Nanobody mutations at a helical face of a Streptomyces acyl carrier protein

An isoleucine on a helix marks the middle of this site on the target, an acyl carrier protein from Streptomyces. A methionine and a leucine extend the hydrophobic surface to one side of it, and a pair of glutamates lies to the other. All structures and outcomes here are computed predictions, and no binding has been measured.

Target sequence: MKLEEVVSDVIQIPVGEVDDNLGPVRDARWTSLKQMQLIIALEERYGTSFSRQDVRAMKTVGAVREVLRSKGVSAA

Starting nanobody: QVQLQESGGGLVQPGGSLRLSCAASGFTLSKSAMSWVRQAPGEGREWVSFITKSDSLTYYADSVKGRFTIARDNVKNTLYLLMDSLKSDDTAVYYCAKFGLGSGPVRLWYWGQGTQVTVSS

Here is the predicted structure of the unmutated complex.
Amino acid sequence: MKLEEVVSDVIQIPVGEVDDNLGPVRDARWTSLKQMQLIIALEERYGTSFSRQDVRAMKTVGAVREVLRSKGVSAA
Amino acid sequence: QVQLQESGGGLVQPGGSLRLSCAASGFTLSKSAMSWVRQAPGEGREWVSFITKSDSLTYYADSVKGRFTIARDNVKNTLYLLMDSLKSDDTAVYYCAKFGLGSGPVRLWYWGQGTQVTVSS
Repeated sequence: MKLEEVVSDVIQIPVGEVDDNLGPVRDARWTSLKQMQLIIALEERYGTSFSRQDVRAMKTVGAVREVLRSKGVSAA
Repeated sequence: QVQLQESGGGLVQPGGSLRLSCAASGFTLSKSAMSWVRQAPGEGREWVSFITKSDSLTYYADSVKGRFTIARDNVKNTLYLLMDSLKSDDTAVYYCAKFGLGSGPVRLWYWGQGTQVTVSS
């Protein structure tokens, strides 16, 4: 499942609006509740876990992609 | 089978404290994200707190932040919600919930039957 599709499903933003610059600063629908739900979904979908430092770096979809890459995860 | 059984609810005065327990079976609690959810009469369910499966990253709703603590005991396979400084607005049925991907939808949550918390003077 593509990262954009996971973000769209959890944050409830149309997939066509999901780009690498999307994040909680740019879109108020990305609340801290949705952020936590997204972290949980990513851990389960990709079989990984995130530290507090990882989560702090996840300020956009692009940043999420880079954290996943650093853990050896392909989120095509 | 995944089973979740909540307990520890009751009647308490404002300013009081309670500890809710959620006994988990059918899975290893520390390897799953867990949550507490509450539902007040006539209201929808409100996510109260989350804990991730590894280093126990936690989230709290603004309405309970600083007053509630989510914790788990991996030896007993039990999740806790420590509630301090209780207010009448905290009156609700509290549910323990487990995240899982199953073979179906991406966001599948398993729920317990709930435990009633009533805060009144």

Numbering runs sequentially along each chain, with no antibody scheme. At the start, binder Ala33, Phe50 and Phe99 surround that isoleucine, target Ile40, while binder Trp47, Phe50 and Tyr59 cover target Leu33. Each candidate is made from the best design so far, called the parent.

The first candidate combines p.Lys53Asp and p.Tyr59Leu in CDR2. In the parent, Lys53 forms a salt bridge with target Glu44 and a hydrogen bond to the Glu43 backbone, and Tyr59 rests on target Ser32, Leu33 and Met36. The variant is predicted to engage the target far less strongly than the parent. It has no reliable pose. A carboxylate facing glutamates and the loss of an aromatic ring are both plausible causes.

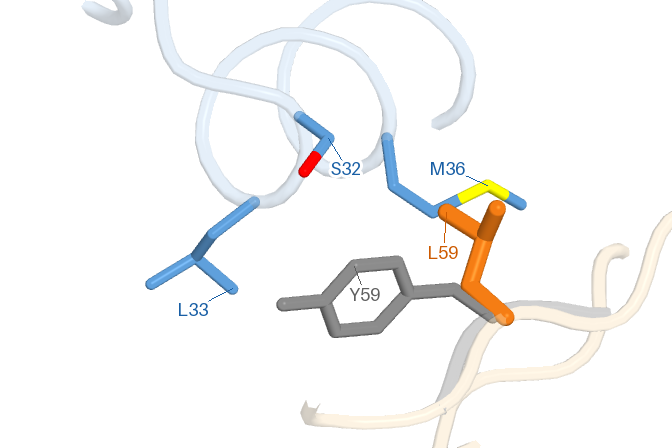
Binder p.Tyr59Leu laid onto the parent's pose, with the old side chain gray, the new one orange and target Ser32, Leu33 and Met36 blue. The close-ups each come from a single predicted structure, whose polar contacts are dashed; only those that persist from model to model count as bonds in the text.

In CDR3, p.Phe99Arg replaces a ring that lies against target Ile40, Ala41 and Glu44. All told, this variant is predicted to bind more strongly, and it becomes the parent. Arg99 keeps the Ile40 contact, binder Trp109 joins it there, and binder Val106 settles on target Asp9 and Val10. The gain may come from a better seated loop and a positive charge near an acidic surface, although Arg99 forms no salt bridge.

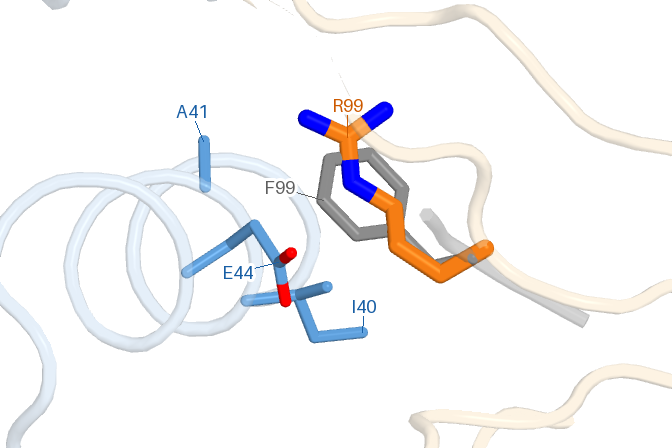
Binder p.Phe99Arg beside target Ile40, Ala41 and Glu44.

The mutation p.Trp109Tyr changes the CDR3 ring that now meets target Ile40. In the prediction, this form performs worse than the parent. Tyr109 finds no lasting contact, and binder Val106 leaves target Val10. The smaller ring probably cannot span the gap that the indole fills.

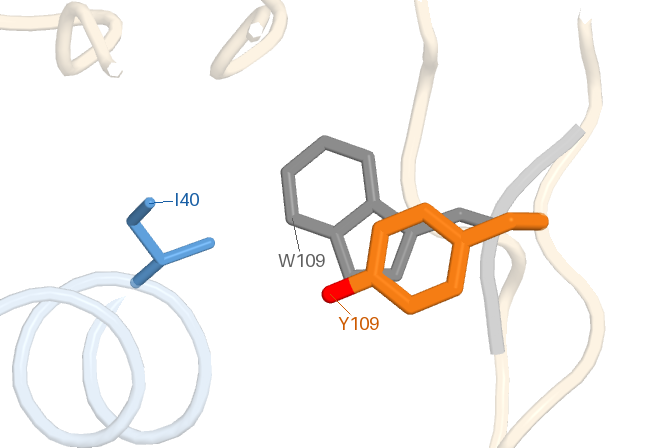
Binder p.Trp109Tyr with target Ile40.

Next come p.Thr52Ile and p.Lys53Arg in CDR2. In this parent, Thr52 only grazes target Met36, Ile40 and Glu43, and Lys53 sits loosely by target Glu43 and Thr48. Predicted affinity for the pair is compromised. Ile52 meets target Met36, Arg53 hydrogen bonds to target Glu43 and Thr48, and neighbouring loop residues add contacts, while binder Val106 loses target Asp9. The fuller CDR2 interface does not explain the decline.

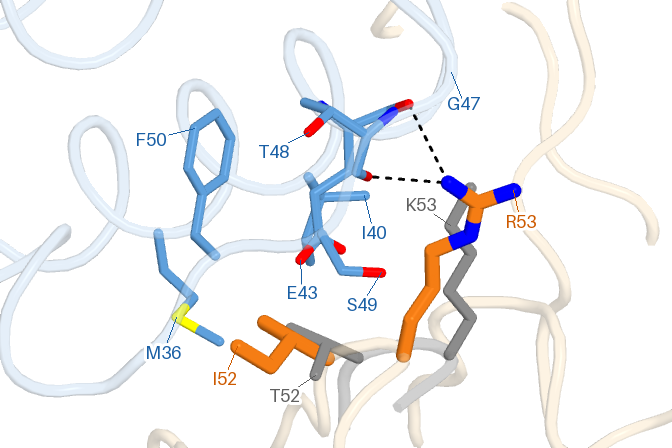
Binder p.Thr52Ile and p.Lys53Arg among target Met36, Ile40, Glu43, Thr48 and Phe50.

A single mutation, p.Lys53Asn, replaces the same lysine at the edge of target Glu43 and Thr48. If it is made, the binder is expected to bind far worse. Asn53 brushes those residues and target Ser49, and binder Arg99 gains a salt bridge to target Glu44. Lysine's charge and reach may matter near this acidic patch even when direct contact is light.

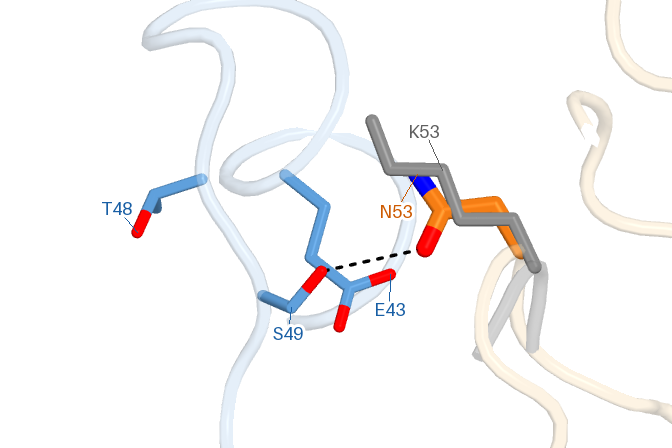
Binder p.Lys53Asn near target Glu43, Thr48 and Ser49.

Another candidate pairs p.Lys53Tyr, again by target Glu43 and Thr48, with p.Arg99Ile, where the arginine lies on target Ile40. The pair leaves the nanobody a much weaker predicted binder. Tyr53 contacts target Glu43 and Ser49, and Ile99 contacts target Ile40 and Glu44, but binder Val106 and Trp109 lose their packing. Removing two positive charges beside the glutamates is a likely cost, though neither mutation is tested separately.

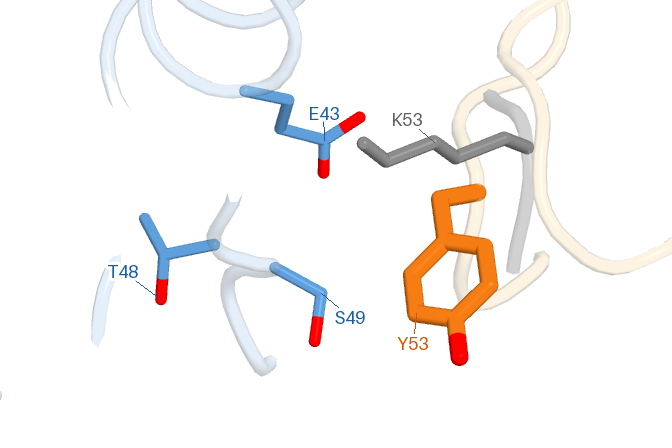
Binder p.Lys53Tyr near target Glu43, Thr48 and Ser49.

The CDR2 mutations p.Leu57Val and p.Tyr59Arg alter a leucine that leans on target Arg52 and the ring over target Ser32, Leu33 and Met36. As modelled, the variant engages the target far less strongly than the parent. No dependable pose emerges. Arginine may be a poor cover for the hydrophobic patch, and valine may fall short of target Arg52.

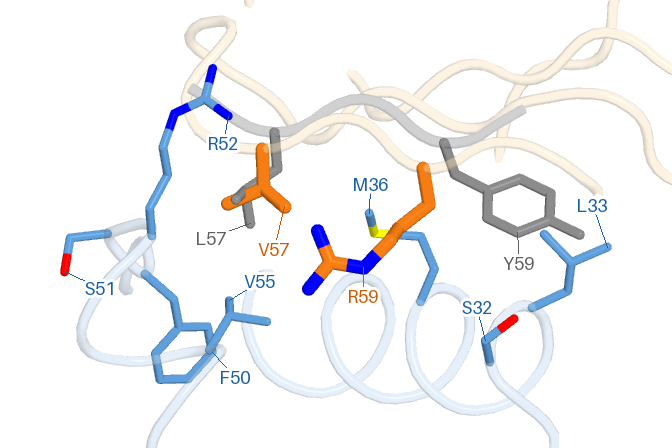
Binder p.Leu57Val and p.Tyr59Arg with target Ser32, Leu33, Met36 and Arg52.

In the following candidate, p.Ser54Thr changes a CDR2 residue with no settled target contact, and p.Trp109Tyr again changes the indole on target Ile40. Overall, the variant is computed to bind more weakly. Thr54 just reaches target Ser49 and Phe50, and Tyr109 again misses target Ile40. The result resembles that of p.Trp109Tyr alone, suggesting that the threonine changes little.

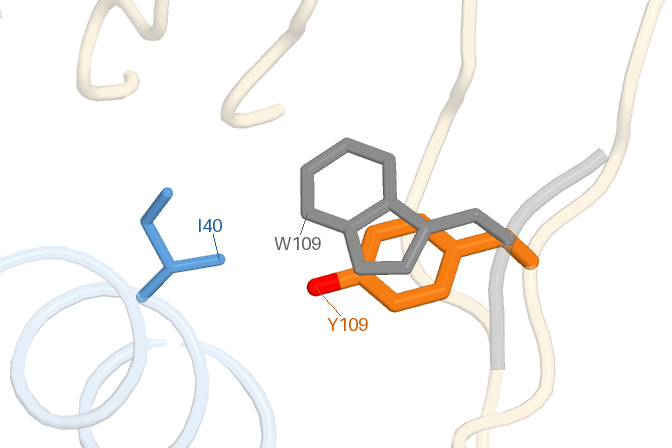
Binder p.Trp109Tyr beside target Ile40.

The mutation p.Thr58Val swaps a hydroxyl for a methyl on a CDR2 residue that skims target Met36. This form is predicted to perform on a par with the parent, which is retained. Val58 is just as peripheral, and binder Val106 loses target Asp9 without evident cost. The hydroxyl seems to contribute little.

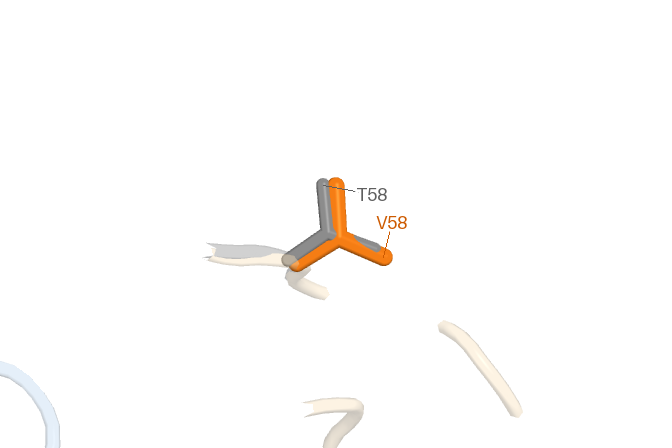
Binder p.Thr58Val, with no target residue near enough to draw.

One position along, p.Tyr59Val replaces the ring on target Ser32, Leu33 and Met36. Predicted affinity is severely compromised. Val59 still touches target Leu33 and Met36 but gives up Ser32, and Trp47 in the binder's framework comes off target Leu33. Hydrophobic character alone appears insufficient, perhaps because this patch needs a broad, flat side chain.

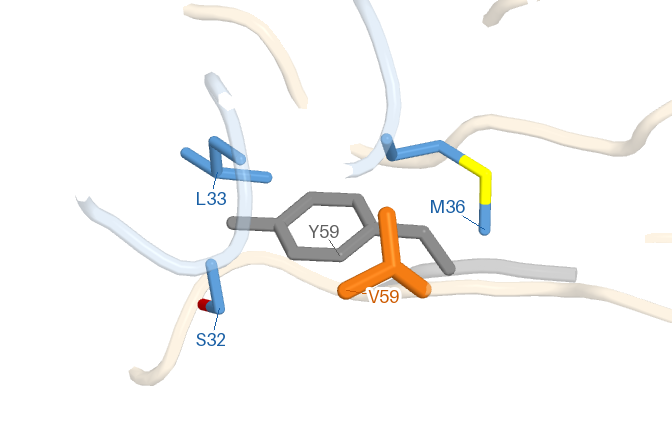
Binder p.Tyr59Val against target Ser32, Leu33 and Met36.

With p.Tyr59Trp, the same tyrosine over target Ser32, Leu33 and Met36 becomes a tryptophan. Once this change is made, the binder is expected to bind better, and the candidate becomes the parent. Trp59 keeps those contacts and adds a hydrogen bond to target Ser32, while binder Val106 slips off target Val10. The indole probably suits the patch by offering both a wide nonpolar face and an NH donor.

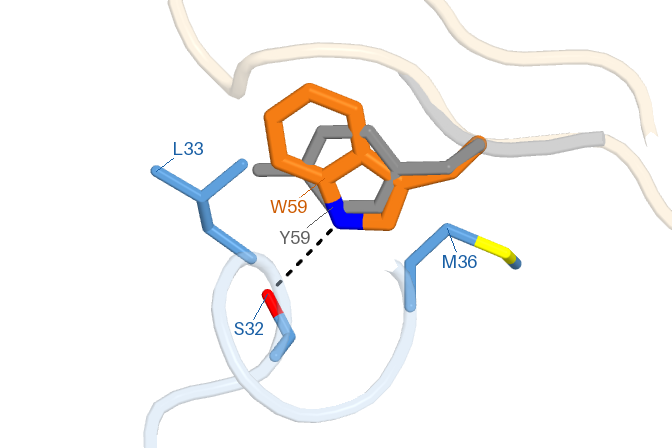
Binder p.Tyr59Trp against target Ser32, Leu33 and Met36.

In this parent, Lys53 lies along target Glu43 and hydrogen bonds to the Thr48 backbone, and p.Lys53Arg is now tried alone. It leaves the nanobody a weaker binder in the prediction. Arg53 bonds to the target's Glu43 backbone instead, and binder Arg99 loses a contact it has in the parent with target Ala41. Since the charge is unchanged, lysine's slimmer shape and bonding geometry likely count too.

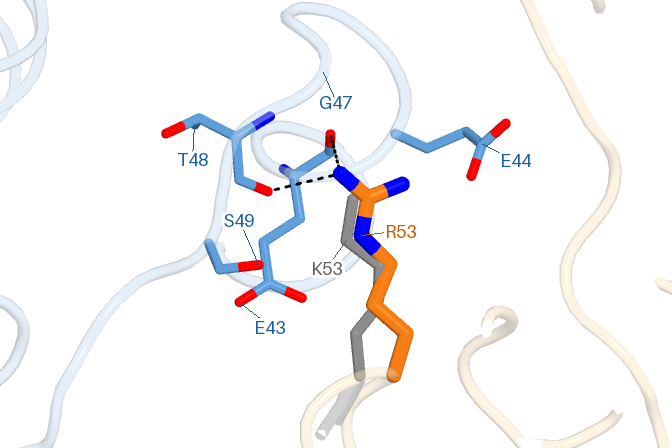
Binder p.Lys53Arg among target Glu43, Glu44, Gly47, Thr48 and Ser49.

The next candidate joins p.Asp55Glu in CDR2 to p.Arg107His in CDR3. Asp55 has no stable partner on the target, and Arg107 sits near the like charge of target Lys34. Predicted affinity is improved, and both mutations pass into the new parent. Glu55 reaches target Phe50 and Ser51, binder Leu57 also meets Ser51, and His107 lightly touches target Asp9 and Val10. Binder Arg99 loses target Ala41. Longer reach at position 55, less repulsion at 107, or both could account for the gain.

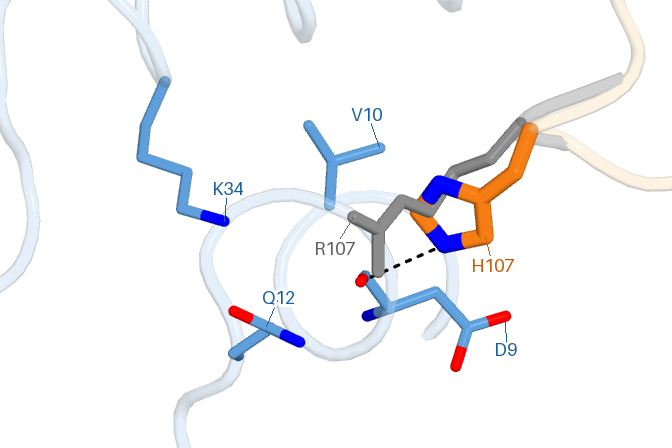
Binder p.Arg107His near target Asp9, Val10, Gln12 and Lys34.

The mutation p.Trp59Tyr restores the starting residue where the indole covers target Ser32, Leu33 and Met36 and bonds to the serine. This variant is predicted to engage the target far less strongly than the parent. Tyr59 covers the same residues without the hydrogen bond, binder Glu55 leaves target Phe50 and Ser51, and binder Leu57 leaves Ser51 too. Tryptophan may therefore help position the rest of CDR2.

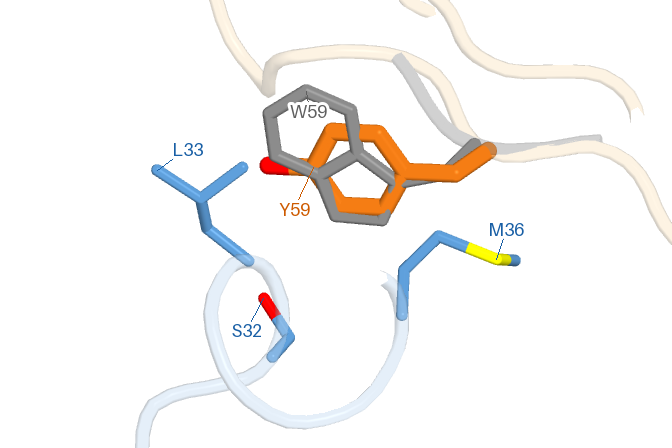
Binder p.Trp59Tyr against target Ser32, Leu33 and Met36.

Also in CDR2, p.Thr52Val replaces a threonine in faint contact with target Met36, Ile39, Ile40 and Glu43. All told, the variant is computed to bind far more weakly. Val52 remains marginal and binder Ser56 gains a hydrogen bond to the backbone of target Phe50, but binder Glu55 loses target Phe50 and Ser51, and binder Leu57 loses Ser51. Valine and threonine are nearly the same size, so the hydroxyl may support the loop's shape.

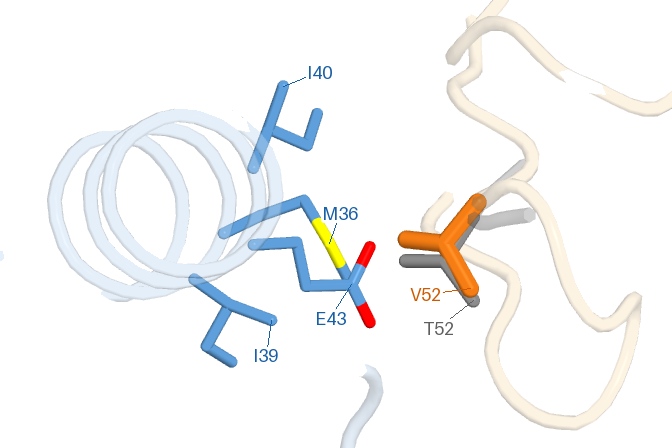
Binder p.Thr52Val beside target Met36, Ile39, Ile40 and Glu43.

Back in CDR3, p.Trp109Val puts a branched aliphatic side chain in place of the indole on target Ile40. The modelled form performs far worse than the parent. Val109 makes no persistent contact with the target. Together with the milder loss for tyrosine in an earlier parent, this suggests that reaching target Ile40 from here takes a large side chain.

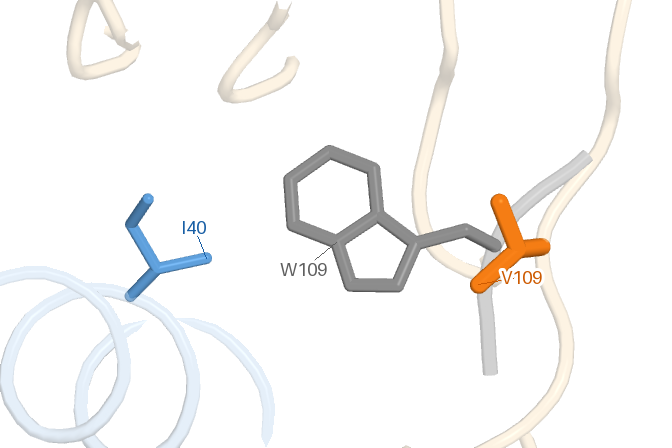
Binder p.Trp109Val with target Ile40.

The pair p.Lys53Tyr and p.Val106His changes the lysine held by target Glu43 and Thr48 and the CDR3 valine that, in this parent, rests on target Asp9 and Val10. Computed affinity is heavily compromised. Tyr53 and binder Thr52 lie against target Glu43, but the Thr48 bond is gone. His106 scarcely reaches target Asp9, and binder Trp109 leaves target Ile40. Both loops seem disturbed, and the cost cannot be divided between the mutations.

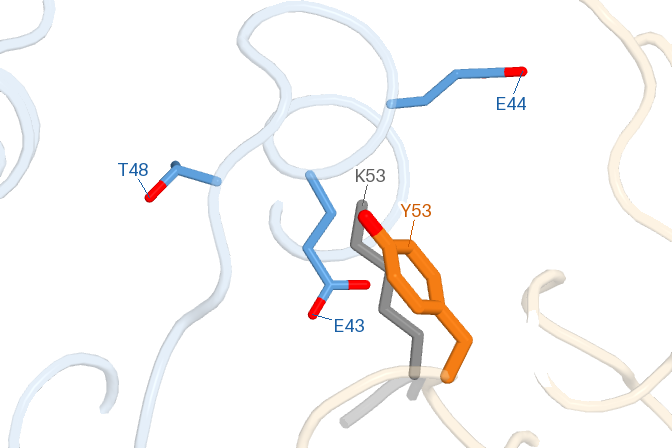
Binder p.Lys53Tyr near target Glu43, Glu44 and Thr48.

Two CDR2 rings change in p.Phe50Ser and p.Trp59His. Binder Phe50 spans target Leu33, Met36, Gln37 and Ile40, and Trp59 covers target Ser32, Leu33 and Met36, bonding to the serine. If both mutations are made, the binder is expected to bind far worse. Its placement is too uncertain to give contacts. Shrinking both side chains probably uncovers much of the helix's hydrophobic face.

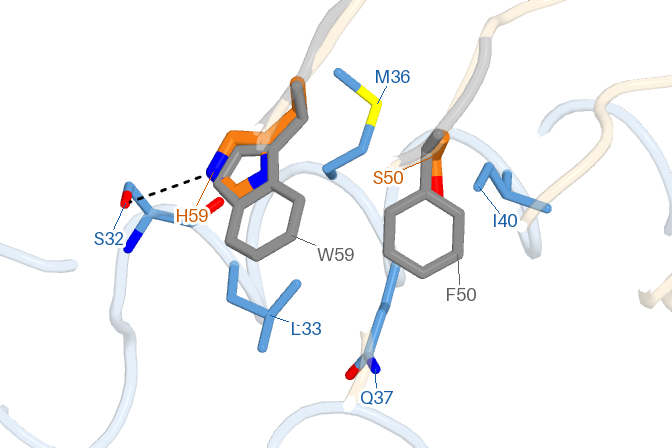
Binder p.Phe50Ser and p.Trp59His with target Ser32, Leu33, Met36, Gln37 and Ile40.

The mutation p.Lys53Trp sets an indole where lysine meets target Glu43 and the Thr48 backbone. It leaves the nanobody a far weaker predicted binder. Trp53 lies on target Glu43 and hydrogen bonds to it, and binder Arg99 forms a salt bridge with target Glu44. These contacts apparently cannot make up for the lost charge and the Thr48 bond.

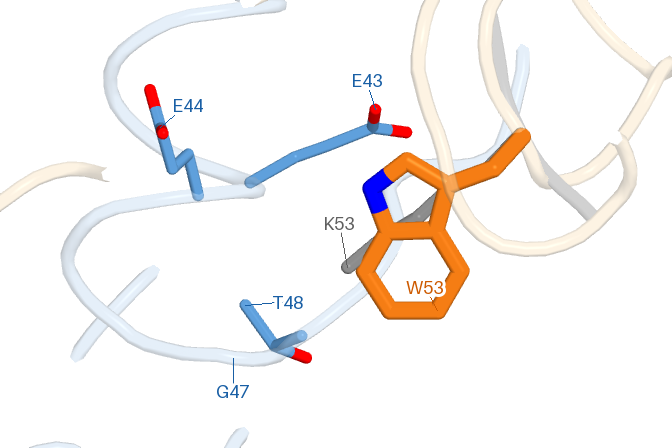
Binder p.Lys53Trp among target Glu43, Glu44, Gly47 and Thr48.

The best design overall carries p.Asp55Glu, p.Tyr59Trp, p.Phe99Arg and p.Arg107His. It is predicted to bind far better than the starting nanobody, and its interface is modelled with confidence.

Final sequence: QVQLQESGGGLVQPGGSLRLSCAASGFTLSKSAMSWVRQAPGEGREWVSFITKSESLTWYADSVKGRFTIARDNVKNTLYLLMDSLKSDDTAVYYCAKRGLGSGPVHLWYWGQGTQVTVSS

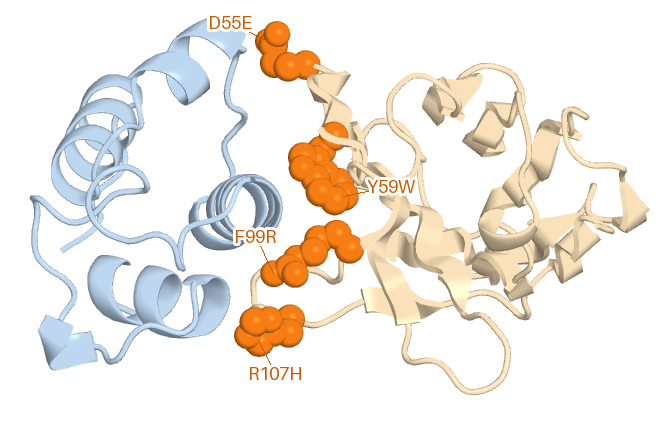
The whole final complex, with the target pale blue, the binder pale orange and the side chains that differ from the start as orange spheres.

The predictions favor broad aromatic cover of the target helix from Ser32 to Ile40. Binder Trp47, Phe50 and Trp59 gather around target Leu33, while binder Ala33, Phe50, Arg99 and Trp109 enclose target Ile40. Tryptophan is the best residue tried at both 59 and 109, and at 59 it also bonds to target Ser32. Binder Phe50 and Val106, the latter on target Asp9 and Val10, look worth keeping, though each is changed only as part of a pair.

Near target Glu43 and Glu44, the predictions favor lysine at binder position 53 and arginine over phenylalanine at 99. They also favor threonine at binder position 52, despite its faint contact, and Glu55 with His107 as a pair whose separate effects are unknown. Binder Glu55 and Leu57 together cover target Phe50, Ser51, Arg52 and Val55, while binder position 58 tolerates valine.

The changes to avoid, on these predictions, are smaller side chains at binder positions 59 and 109, an aliphatic residue at 52, and any of the tested replacements for Lys53, even arginine. A new hydrogen bond or salt bridge is not enough reason to keep a mutation, since several candidates gain one and still lose predicted affinity.